A nanobody against a CoA-binding protein

The surface we are looking at belongs to a CoA-binding protein from an Armatimonadota bacterium. Our binder, a nanobody, covers a stretch that runs from a loop through a short strand and on to a small helix flanked by more loops.

Here is the target: MNETITAILSAKTFAVVGASANTEKFGYKVWHMLRQHGKTAYAVNPNVTEIAGEVVYPSLADLPETPEAVIAVVPPEVTETLPAQLAVAGIRYLWLQPGAESETAVANAQAHDIGVVHRGPCILVQARAIWNMPHGT

And here is the starting nanobody: QLQLVESGGGLVQAGGSLRLSCTASGSTLNMGWFRQGPGKEREFVAYIFSRSGSIYYADSVKGRFTISRDNAKNTLYLQMNSLKSEDTAVYYCAATEPGRPARRVWGKGTRVTVSS

A model of the two together, with the target as the first chain:
């Protein structure tokens, strides 16, 4: 359980599926927070071409490198398509934001040996306790 | 620093064709075209993603415009057929660099005017 959360929060490269140019939406907030903490965060959204002057990728297959983790900020029906895409791309971790959850997506991720965070944790909340701590002394 | 130089814009009658070119001064990862019409926001036209090979078009240009890339010449093309007055815009080339894959570099643009 906590091992998957720890692995994702230790990752350096992310893709945010459902990233948004609207600063009030969680798709923007998650993408922005990752960048503020020195992470490489690729924005993925088929309906958006740019956020804050940066490239938005239509799909995971279009990414310039394989991210370590995907953060899903999309409706459950879109979430259900992600495990197969992660498996093809070789992405090992999937974080389901509140509102993105699907039991079908969880089962599919587990069938592909993808570590999945589900059942309601918000990465904005979970990261606050870990990433805002002082770097080791 | 990557530089992009567009060419091929001009005045054309509706129903006509133009071909735009964009030459990059260095290595590029992804390349595409955007446009900005009078009094409008800049909008996506077409893009090529190098890793996947995927090509995407805006709905308004599908079937009429064709994007292509000549890697040997480091040049991106946009073939525009069946031009309409609403295609009147400044067309911008955009590209990303391998070292900065999330940040677009922009050309100065080339103007296309479609007269009726």
């Amino acid at each position: 359980m906590n091992e998957t959360i720890t692995a994702i929060l230790s990752a350096k490269t992310f893709a945010v599926v459902g990233a948004s140019a609207n600063t009030e939406k969680f798709g923007y907030k998650v993408w922005h927070m990752l960048r503020q903490h020195g992470k490489t965060a690729y924005a993925v959204n088929p309906n958006v071409t740019e956020i804050a002057g940066e490239v938005v990728y239509p799909s995971l297959a279009d990414l310039p490198e394989t991210p370590e983790a995907v953060i899903a900020v999309v409706p459950p029906e879109v979430t259900e398509t992600l495990p197969a895409q992660l498996a093809v791309a070789g992405i090992r971790y999937l974080w389901l934001q509140p509102g993105a959850e699907s039991e079908t997506a969880v089962a599919n991720a587990q069938a592909h040996d993808i570590g999945v965070v589900h059942r309601g944790p918000c990465i904005l909340v979970q990261a606050r306790a870990i990433w805002n701590m002082p770097h080791g002394t | 620093q990557l530089q992009l130089v567009e060419s091929g814009g001009g005045l054309v009658q509706a129903g006509g064709s133009l071909r735009l070119s964009c030459t990059a001064s260095g290595s590029t990862l992804n390349m595409g075209w955007f446009r900005q019409g009078p009094g409008k926001e800049r909008e996506f036209v077409a893009y090529i993603f190098s890793r996947s090979g995927s090509i995407y078009y805006a709905d308004s240009v599908k079937g009429r415009f064709t994007i292509s890339r000549d890697n040997a010449k480091n040049t991106l093309y946009l073939q525009m057929n069946s031009l309409k007055s609403e295609d009147t815009a400044v067309y911008y080339c955009a590209a990303t660099e391998p070292g900065r894959p999330a940040r677009r570099v922009w050309g100065k643009g080339t103007r296309v005017t479609v007269s009726s």

Numbering is sequential along each chain and follows no antibody scheme. Every structure and every verdict here is computed, not measured.

At the outset, binder Phe49 and Tyr56 lie against target Pro58 and Asp62, and binder Ser52, Ser54 and Tyr56 hydrogen-bond to that aspartate, which sits in the helix. Binder Arg51 reaches the loop beyond it. Binder Pro101 and Ala102 meet the strand, while binder Arg42 and Arg104 form salt bridges with target Glu50. Each step makes one or more swaps in the best design so far, which I call the baseline.

Step 1. What p.Leu29Phe + p.Arg104Trp produces is tighter predicted binding. Binder Leu29 only grazes target Pro64, whereas the phenylalanine rests against it. At binder position 104, tryptophan gives up arginine's bonds to target Glu50 and the Thr49 backbone, stays against Val55 and adds a backbone hydrogen bond with Gly53. Binder Tyr47 now engages target Thr49. An aromatic ring plausibly suits the proline, but the swaps arrive together, so we cannot divide the credit. Both enter the baseline.

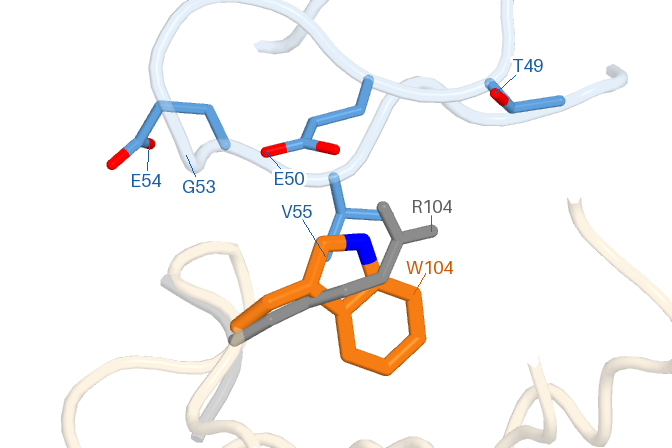
The p.Arg104Trp swap, with the old side chain gray, the new one orange, and target Thr49, Glu50, Gly53, Glu54 and Val55 blue. The close-ups each come from a single predicted structure, whose polar contacts are dashed; the text counts only contacts that most of the models share.

Step 2. The thing to know about p.Arg51Lys + p.Ser54Gly is that it weakens the modelled interaction. Lysine still touches target Pro64 but loses arginine's hydrogen bonds to Thr66 and the backbone of Leu63 and Glu65. Glycine has no hydroxyl to offer target Asp62. Either loss could outweigh the new packing by binder Arg103 and Trp106, and we keep the baseline.

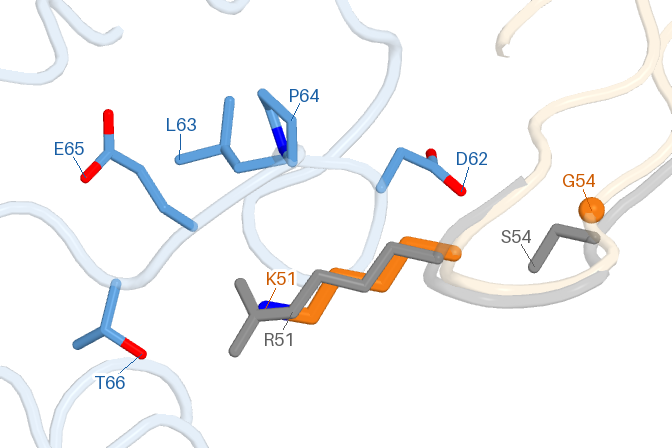
The p.Arg51Lys + p.Ser54Gly swaps beside target Asp62 through Thr66.

Step 3. Note that p.Thr96Ile is expected to weaken the complex greatly. Binder Thr96 only brushes target Val55, and with isoleucine the nanobody cannot be placed reliably. So slight a contact does not explain the result, though a bulkier, nonpolar residue might disturb the binding loop that follows it. Threonine stays.

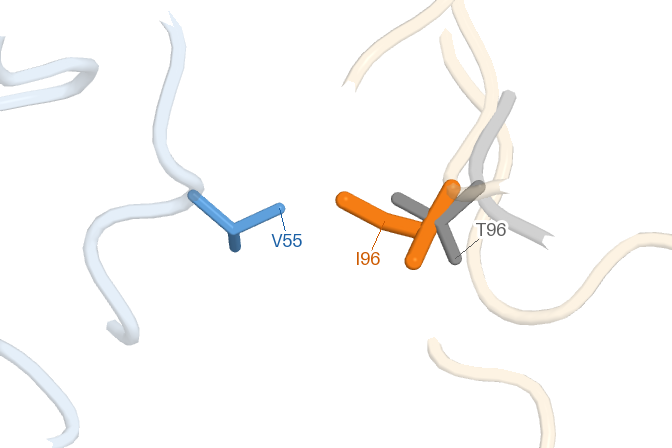
The p.Thr96Ile variant laid onto the earlier pose, near target Val55.

Step 4. Owing to p.Tyr56Phe, the predicted complex weakens sharply. Binder Tyr56 lies against target Pro58 and Asp62 and hydrogen-bonds to the latter, while the variant has no dependable pose. Only a hydroxyl has gone, which suggests that its bond to the aspartate is an important anchor. We keep tyrosine.

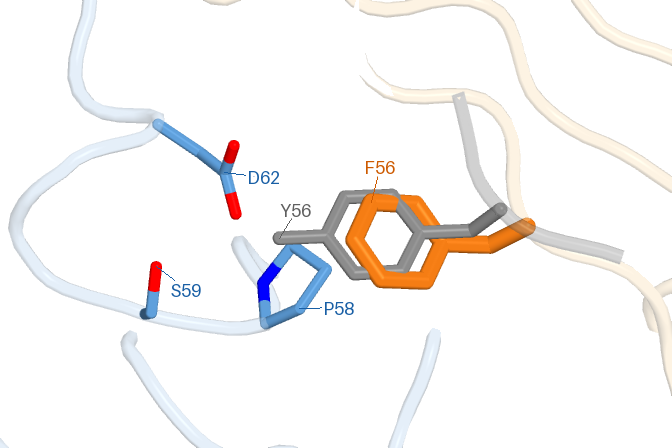
The p.Tyr56Phe swap with target Pro58, Ser59 and Asp62.

Step 5. Benchmarked against the baseline, the p.Phe49Trp variant ranks lower for predicted binding. Both rings touch target Val55, Tyr57, Pro58 and Asp62. Elsewhere, binder Arg42 gains a salt bridge to target Glu50 and binder Arg103 leaves the like-charged target Arg35, but binder Trp104 loses its backbone bond to target Gly53. Perhaps the larger ring shifts the fit. The swap is dropped.

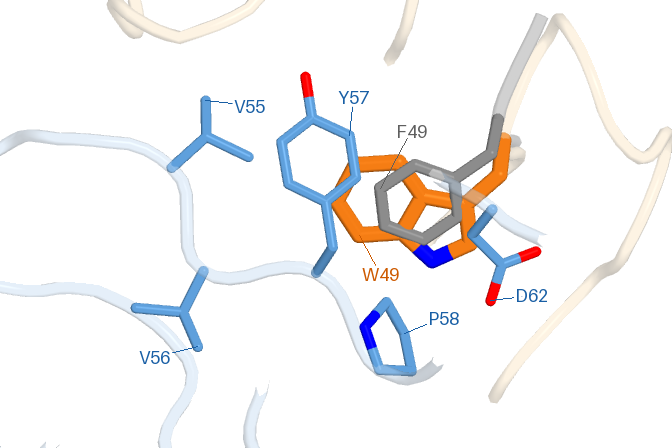
The p.Phe49Trp swap with target Val55 through Pro58 and Asp62.

Step 6. What p.Ser50Glu produces, where the target is concerned, is tighter computed binding. Neither serine nor glutamate at this binder position holds a lasting contact with the target. The gains lie elsewhere, at the target's own Glu50, which forms a salt bridge with binder Arg42 and packs against binder Trp106. The effect is presumably indirect, and the contacts do not show how it arises. This becomes the baseline.

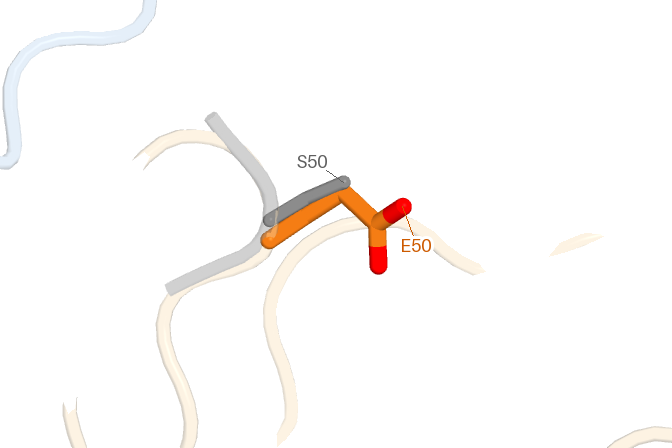
The p.Ser50Glu swap, with no target residue near enough to draw.

Step 7. The thing to know about p.Phe49Tyr is that it greatly weakens the predicted interaction. Binder Phe49 nestles among target Val55, Tyr57, Pro58 and Asp62, but with tyrosine no convincing arrangement emerges. My inference is that the extra hydroxyl lacks room or a suitable partner on this largely nonpolar patch. Phenylalanine remains.

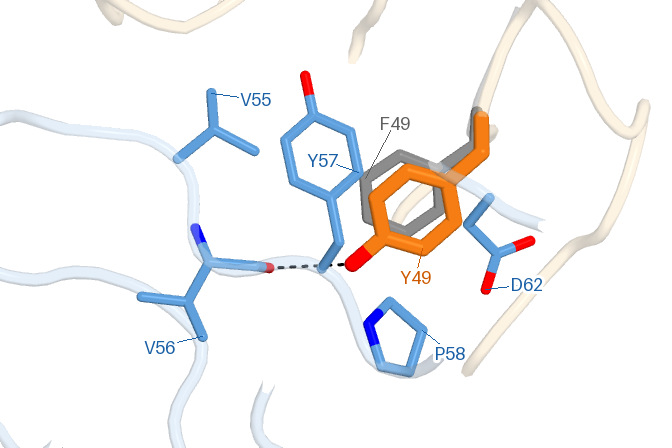
The p.Phe49Tyr swap beside target Val55 through Pro58 and Asp62.

Step 8. Note that p.Phe49Lys is expected to make the complex far weaker. The ring that covers that same patch gives way to a flexible, charged chain, and the pose becomes uncertain. A possible pairing with target Asp62 apparently cannot replace aromatic packing. The baseline stands.

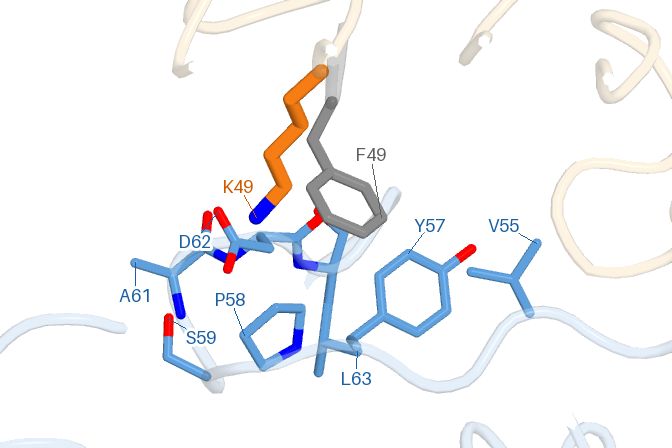
The p.Phe49Lys variant laid onto the earlier pose, with target residues including Val55, Tyr57, Pro58 and Asp62.

Step 9. Owing to p.Arg51Ile, the modelled complex weakens. Isoleucine keeps the contact with target Pro64, but its side chain cannot hydrogen-bond to the backbone of Leu63 and Glu65. Binder Ser54 also loses its bond to target Asp62. Taken with the lysine in step 2, this suggests that the loop suits arginine's reach and its several hydrogen-bond donors. Arginine stays.

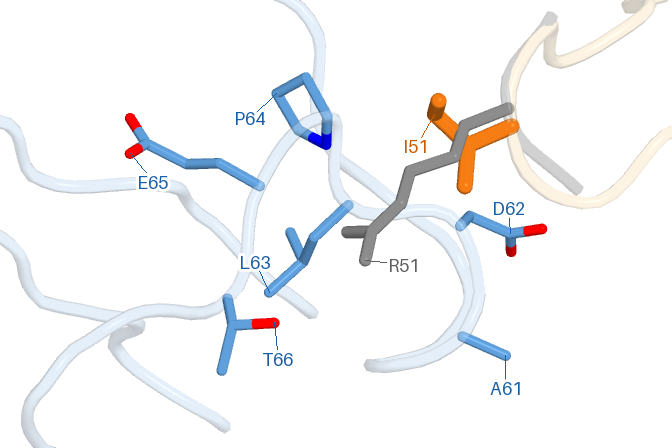
The p.Arg51Ile swap with target Ala61 through Thr66.

Step 10. Set against the baseline, the p.Tyr56Asn variant ranks far lower for predicted binding. Tyrosine's contacts with target Pro58 and Asp62 give way to no trustworthy pose at all. Asparagine can donate a hydrogen bond, but it is short and has no ring. Recalling step 4, we can infer that this position needs ring and hydroxyl together, and we retain both.

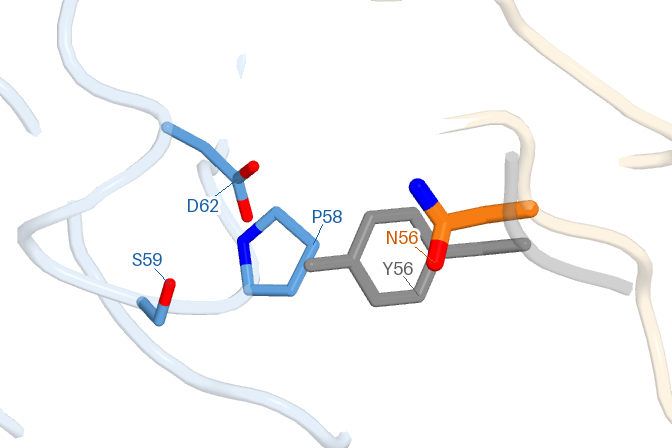
The p.Tyr56Asn swap beside target Pro58, Ser59 and Asp62.

Step 11. What p.Ala102Ser + p.Trp104Asp produces is much weaker predicted binding. In the baseline, binder Ala102 and Trp104 pair backbone to backbone with target Val55 and Gly53, respectively. The variant sits differently: its Ser102 just skims target Thr40, Tyr42 and Glu65, and its Asp104 finds no stable partner. An aspartate may be unwelcome near target Glu50 and Glu54, though either swap could be responsible. Neither is kept.

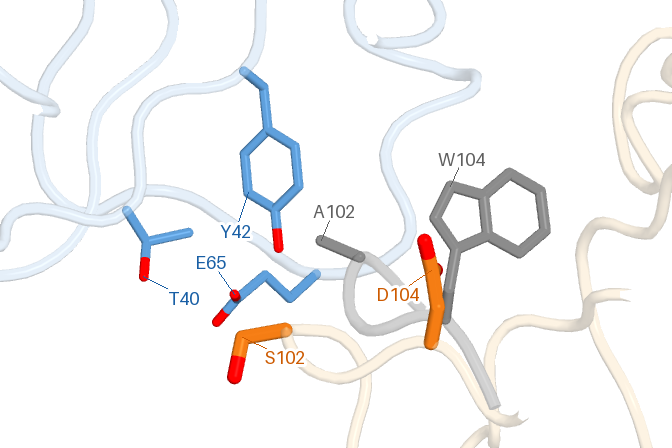
The p.Ala102Ser + p.Trp104Asp swaps, with the old binder laid onto the new pose, near target Thr40, Tyr42 and Glu65.

Step 12. The thing to know about p.Phe29Tyr + p.Tyr56Ser is that it severely weakens the computed interaction. Binder Tyr29 still meets target Pro64, but binder Ser56 loses hold of target Pro58 and Asp62. Binder Phe49 and Arg51 also let go of target Asp62 and Glu65, respectively, although binder Asn30 gains a hydrogen bond to target Tyr57. Earlier steps make position 56 the likelier cause, without clearing position 29. We discard both swaps.

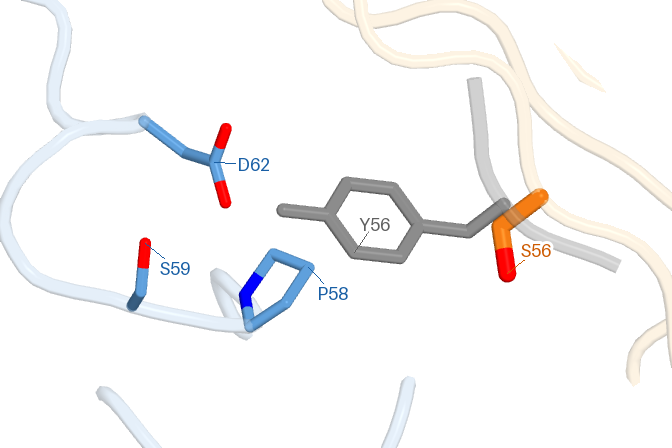
The p.Tyr56Ser swap with target Pro58, Ser59 and Asp62.

Step 13. Note that p.Arg103Asn + p.Trp104His is expected to weaken the complex a great deal. Binder Arg103, though close to the positive target Arg35, forms a salt bridge with Glu54 and bonds to the Ala52 backbone. Binder Trp104 engages target Gly53 and Val55. With both replaced, the nanobody has no reliable placement. Lost charge pairing and a smaller ring could each contribute, and the baseline holds.

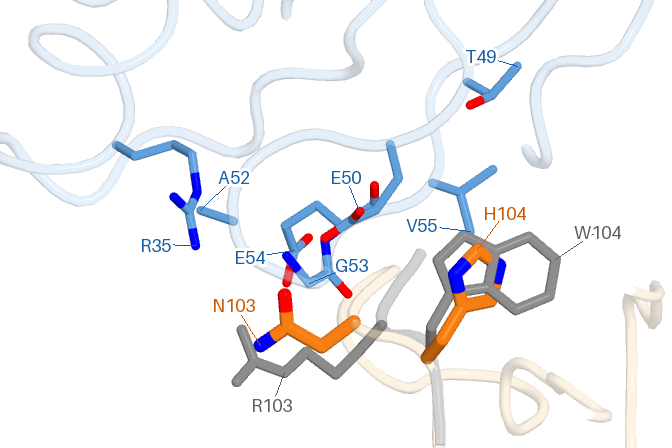
The p.Arg103Asn + p.Trp104His variant laid onto the earlier pose, with target residues including Arg35 and Ala52 through Val55.

Step 14. Owing to p.Phe29Val, the predicted complex weakens. Valine seems too short to reach target Pro64, where phenylalanine rests. Binder Phe49 also slips off target Val55, and a new hydrogen bond from binder Asn30 to target Tyr57 apparently does not compensate. This supports the value of a ring against the proline, and phenylalanine stays.

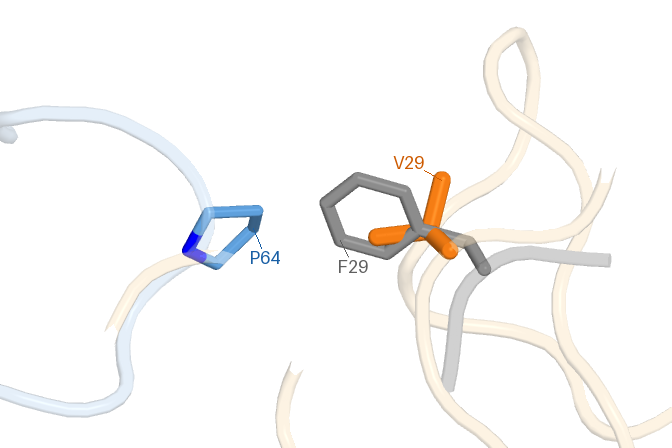
The p.Phe29Val swap beside target Pro64.

Step 15. Benchmarked against the baseline, the p.Tyr47Leu + p.Trp104Arg variant ranks higher for predicted binding. Binder Tyr47 lies against target Thr49 and bonds to its backbone, whereas leucine hardly reaches it. The restored binder Arg104 takes over that bond and stays against target Val55. The backbone bond to target Gly53 goes, along with some packing by binder Phe49, Ala102 and Trp106, so the contacts alone do not explain the gain. Both swaps are carried forward.

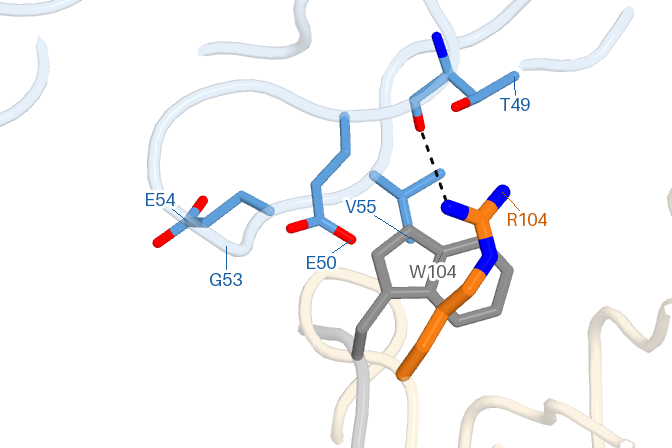
The p.Trp104Arg swap with target Thr49, Glu50, Gly53, Glu54 and Val55.

Step 16. What p.Leu47Tyr produces is far weaker modelled binding. Binder Leu47 grazes target Thr49, and the returning tyrosine only brushes target Val55, without recovering its former hydrogen bond. Binder Phe49 does regain target Val55. This single swap shows that leucine is favored when the binder has Arg104. Tyrosine and arginine may compete for space near target Thr49, but the contacts do not establish that. Leucine stays.

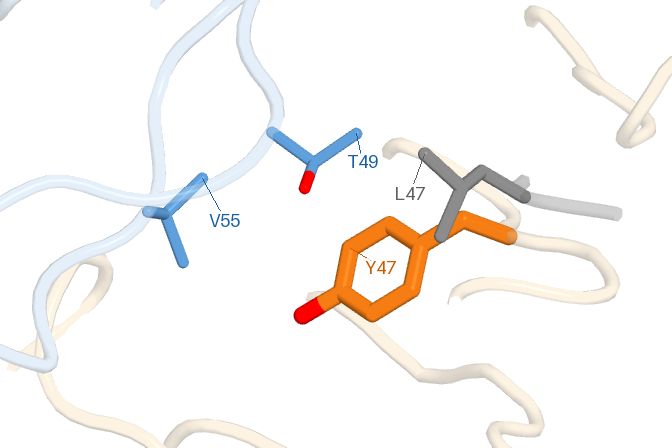
The p.Leu47Tyr swap beside target Thr49 and Val55.

The best design overall is therefore the one from step 15, and its predicted binding is far better than that of the start. It carries p.Leu29Phe + p.Tyr47Leu + p.Ser50Glu, with position 104 back at arginine, and its interface is modelled with confidence.

Here is its sequence: QLQLVESGGGLVQAGGSLRLSCTASGSTFNMGWFRQGPGKEREFVALIFERSGSIYYADSVKGRFTISRDNAKNTLYLQMNSLKSEDTAVYYCAATEPGRPARRVWGKGTRVTVSS

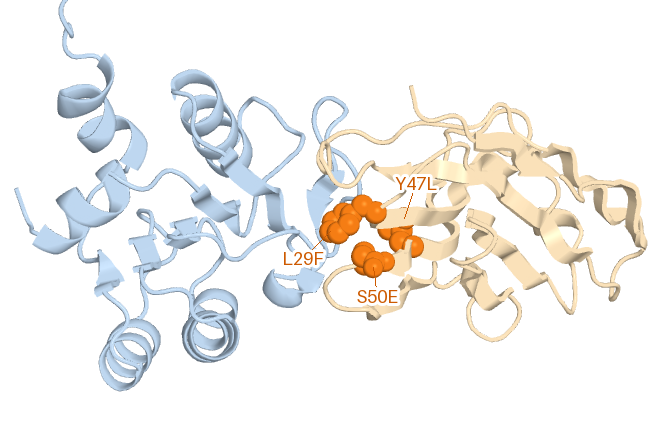
The whole final complex, with the target pale blue, the binder pale orange and the side chains that differ from the start as orange spheres.

So what does this target want from a binder? Around target Pro58 and Asp62, the predictions favor two particular aromatic residues: phenylalanine at binder position 49 and tyrosine at 56, with binder Ser52 and Ser54 offering further hydroxyls to the aspartate. At the target's Pro64 loop, they favor phenylalanine at binder position 29 to cover the proline, and arginine at 51 to bond to the backbone.

Along the target strand and the loop before it, the favored design makes backbone bonds through binder Pro101 and Ala102, and reaches the target backbone with Arg103 and Arg104. Tryptophan is also accommodated at binder position 104, but arginine there is best paired with leucine rather than tyrosine at 47. Binder Glu50 and Thr96 are preferred to the alternatives tried, despite having little or no direct contact.

For the binder, the predictions argue against enlarging Phe49 or making it polar, taking the ring or hydroxyl from Tyr56, shrinking Phe29 and replacing Arg51. They also disfavor both of the paired polar swaps tried at positions 102 to 104.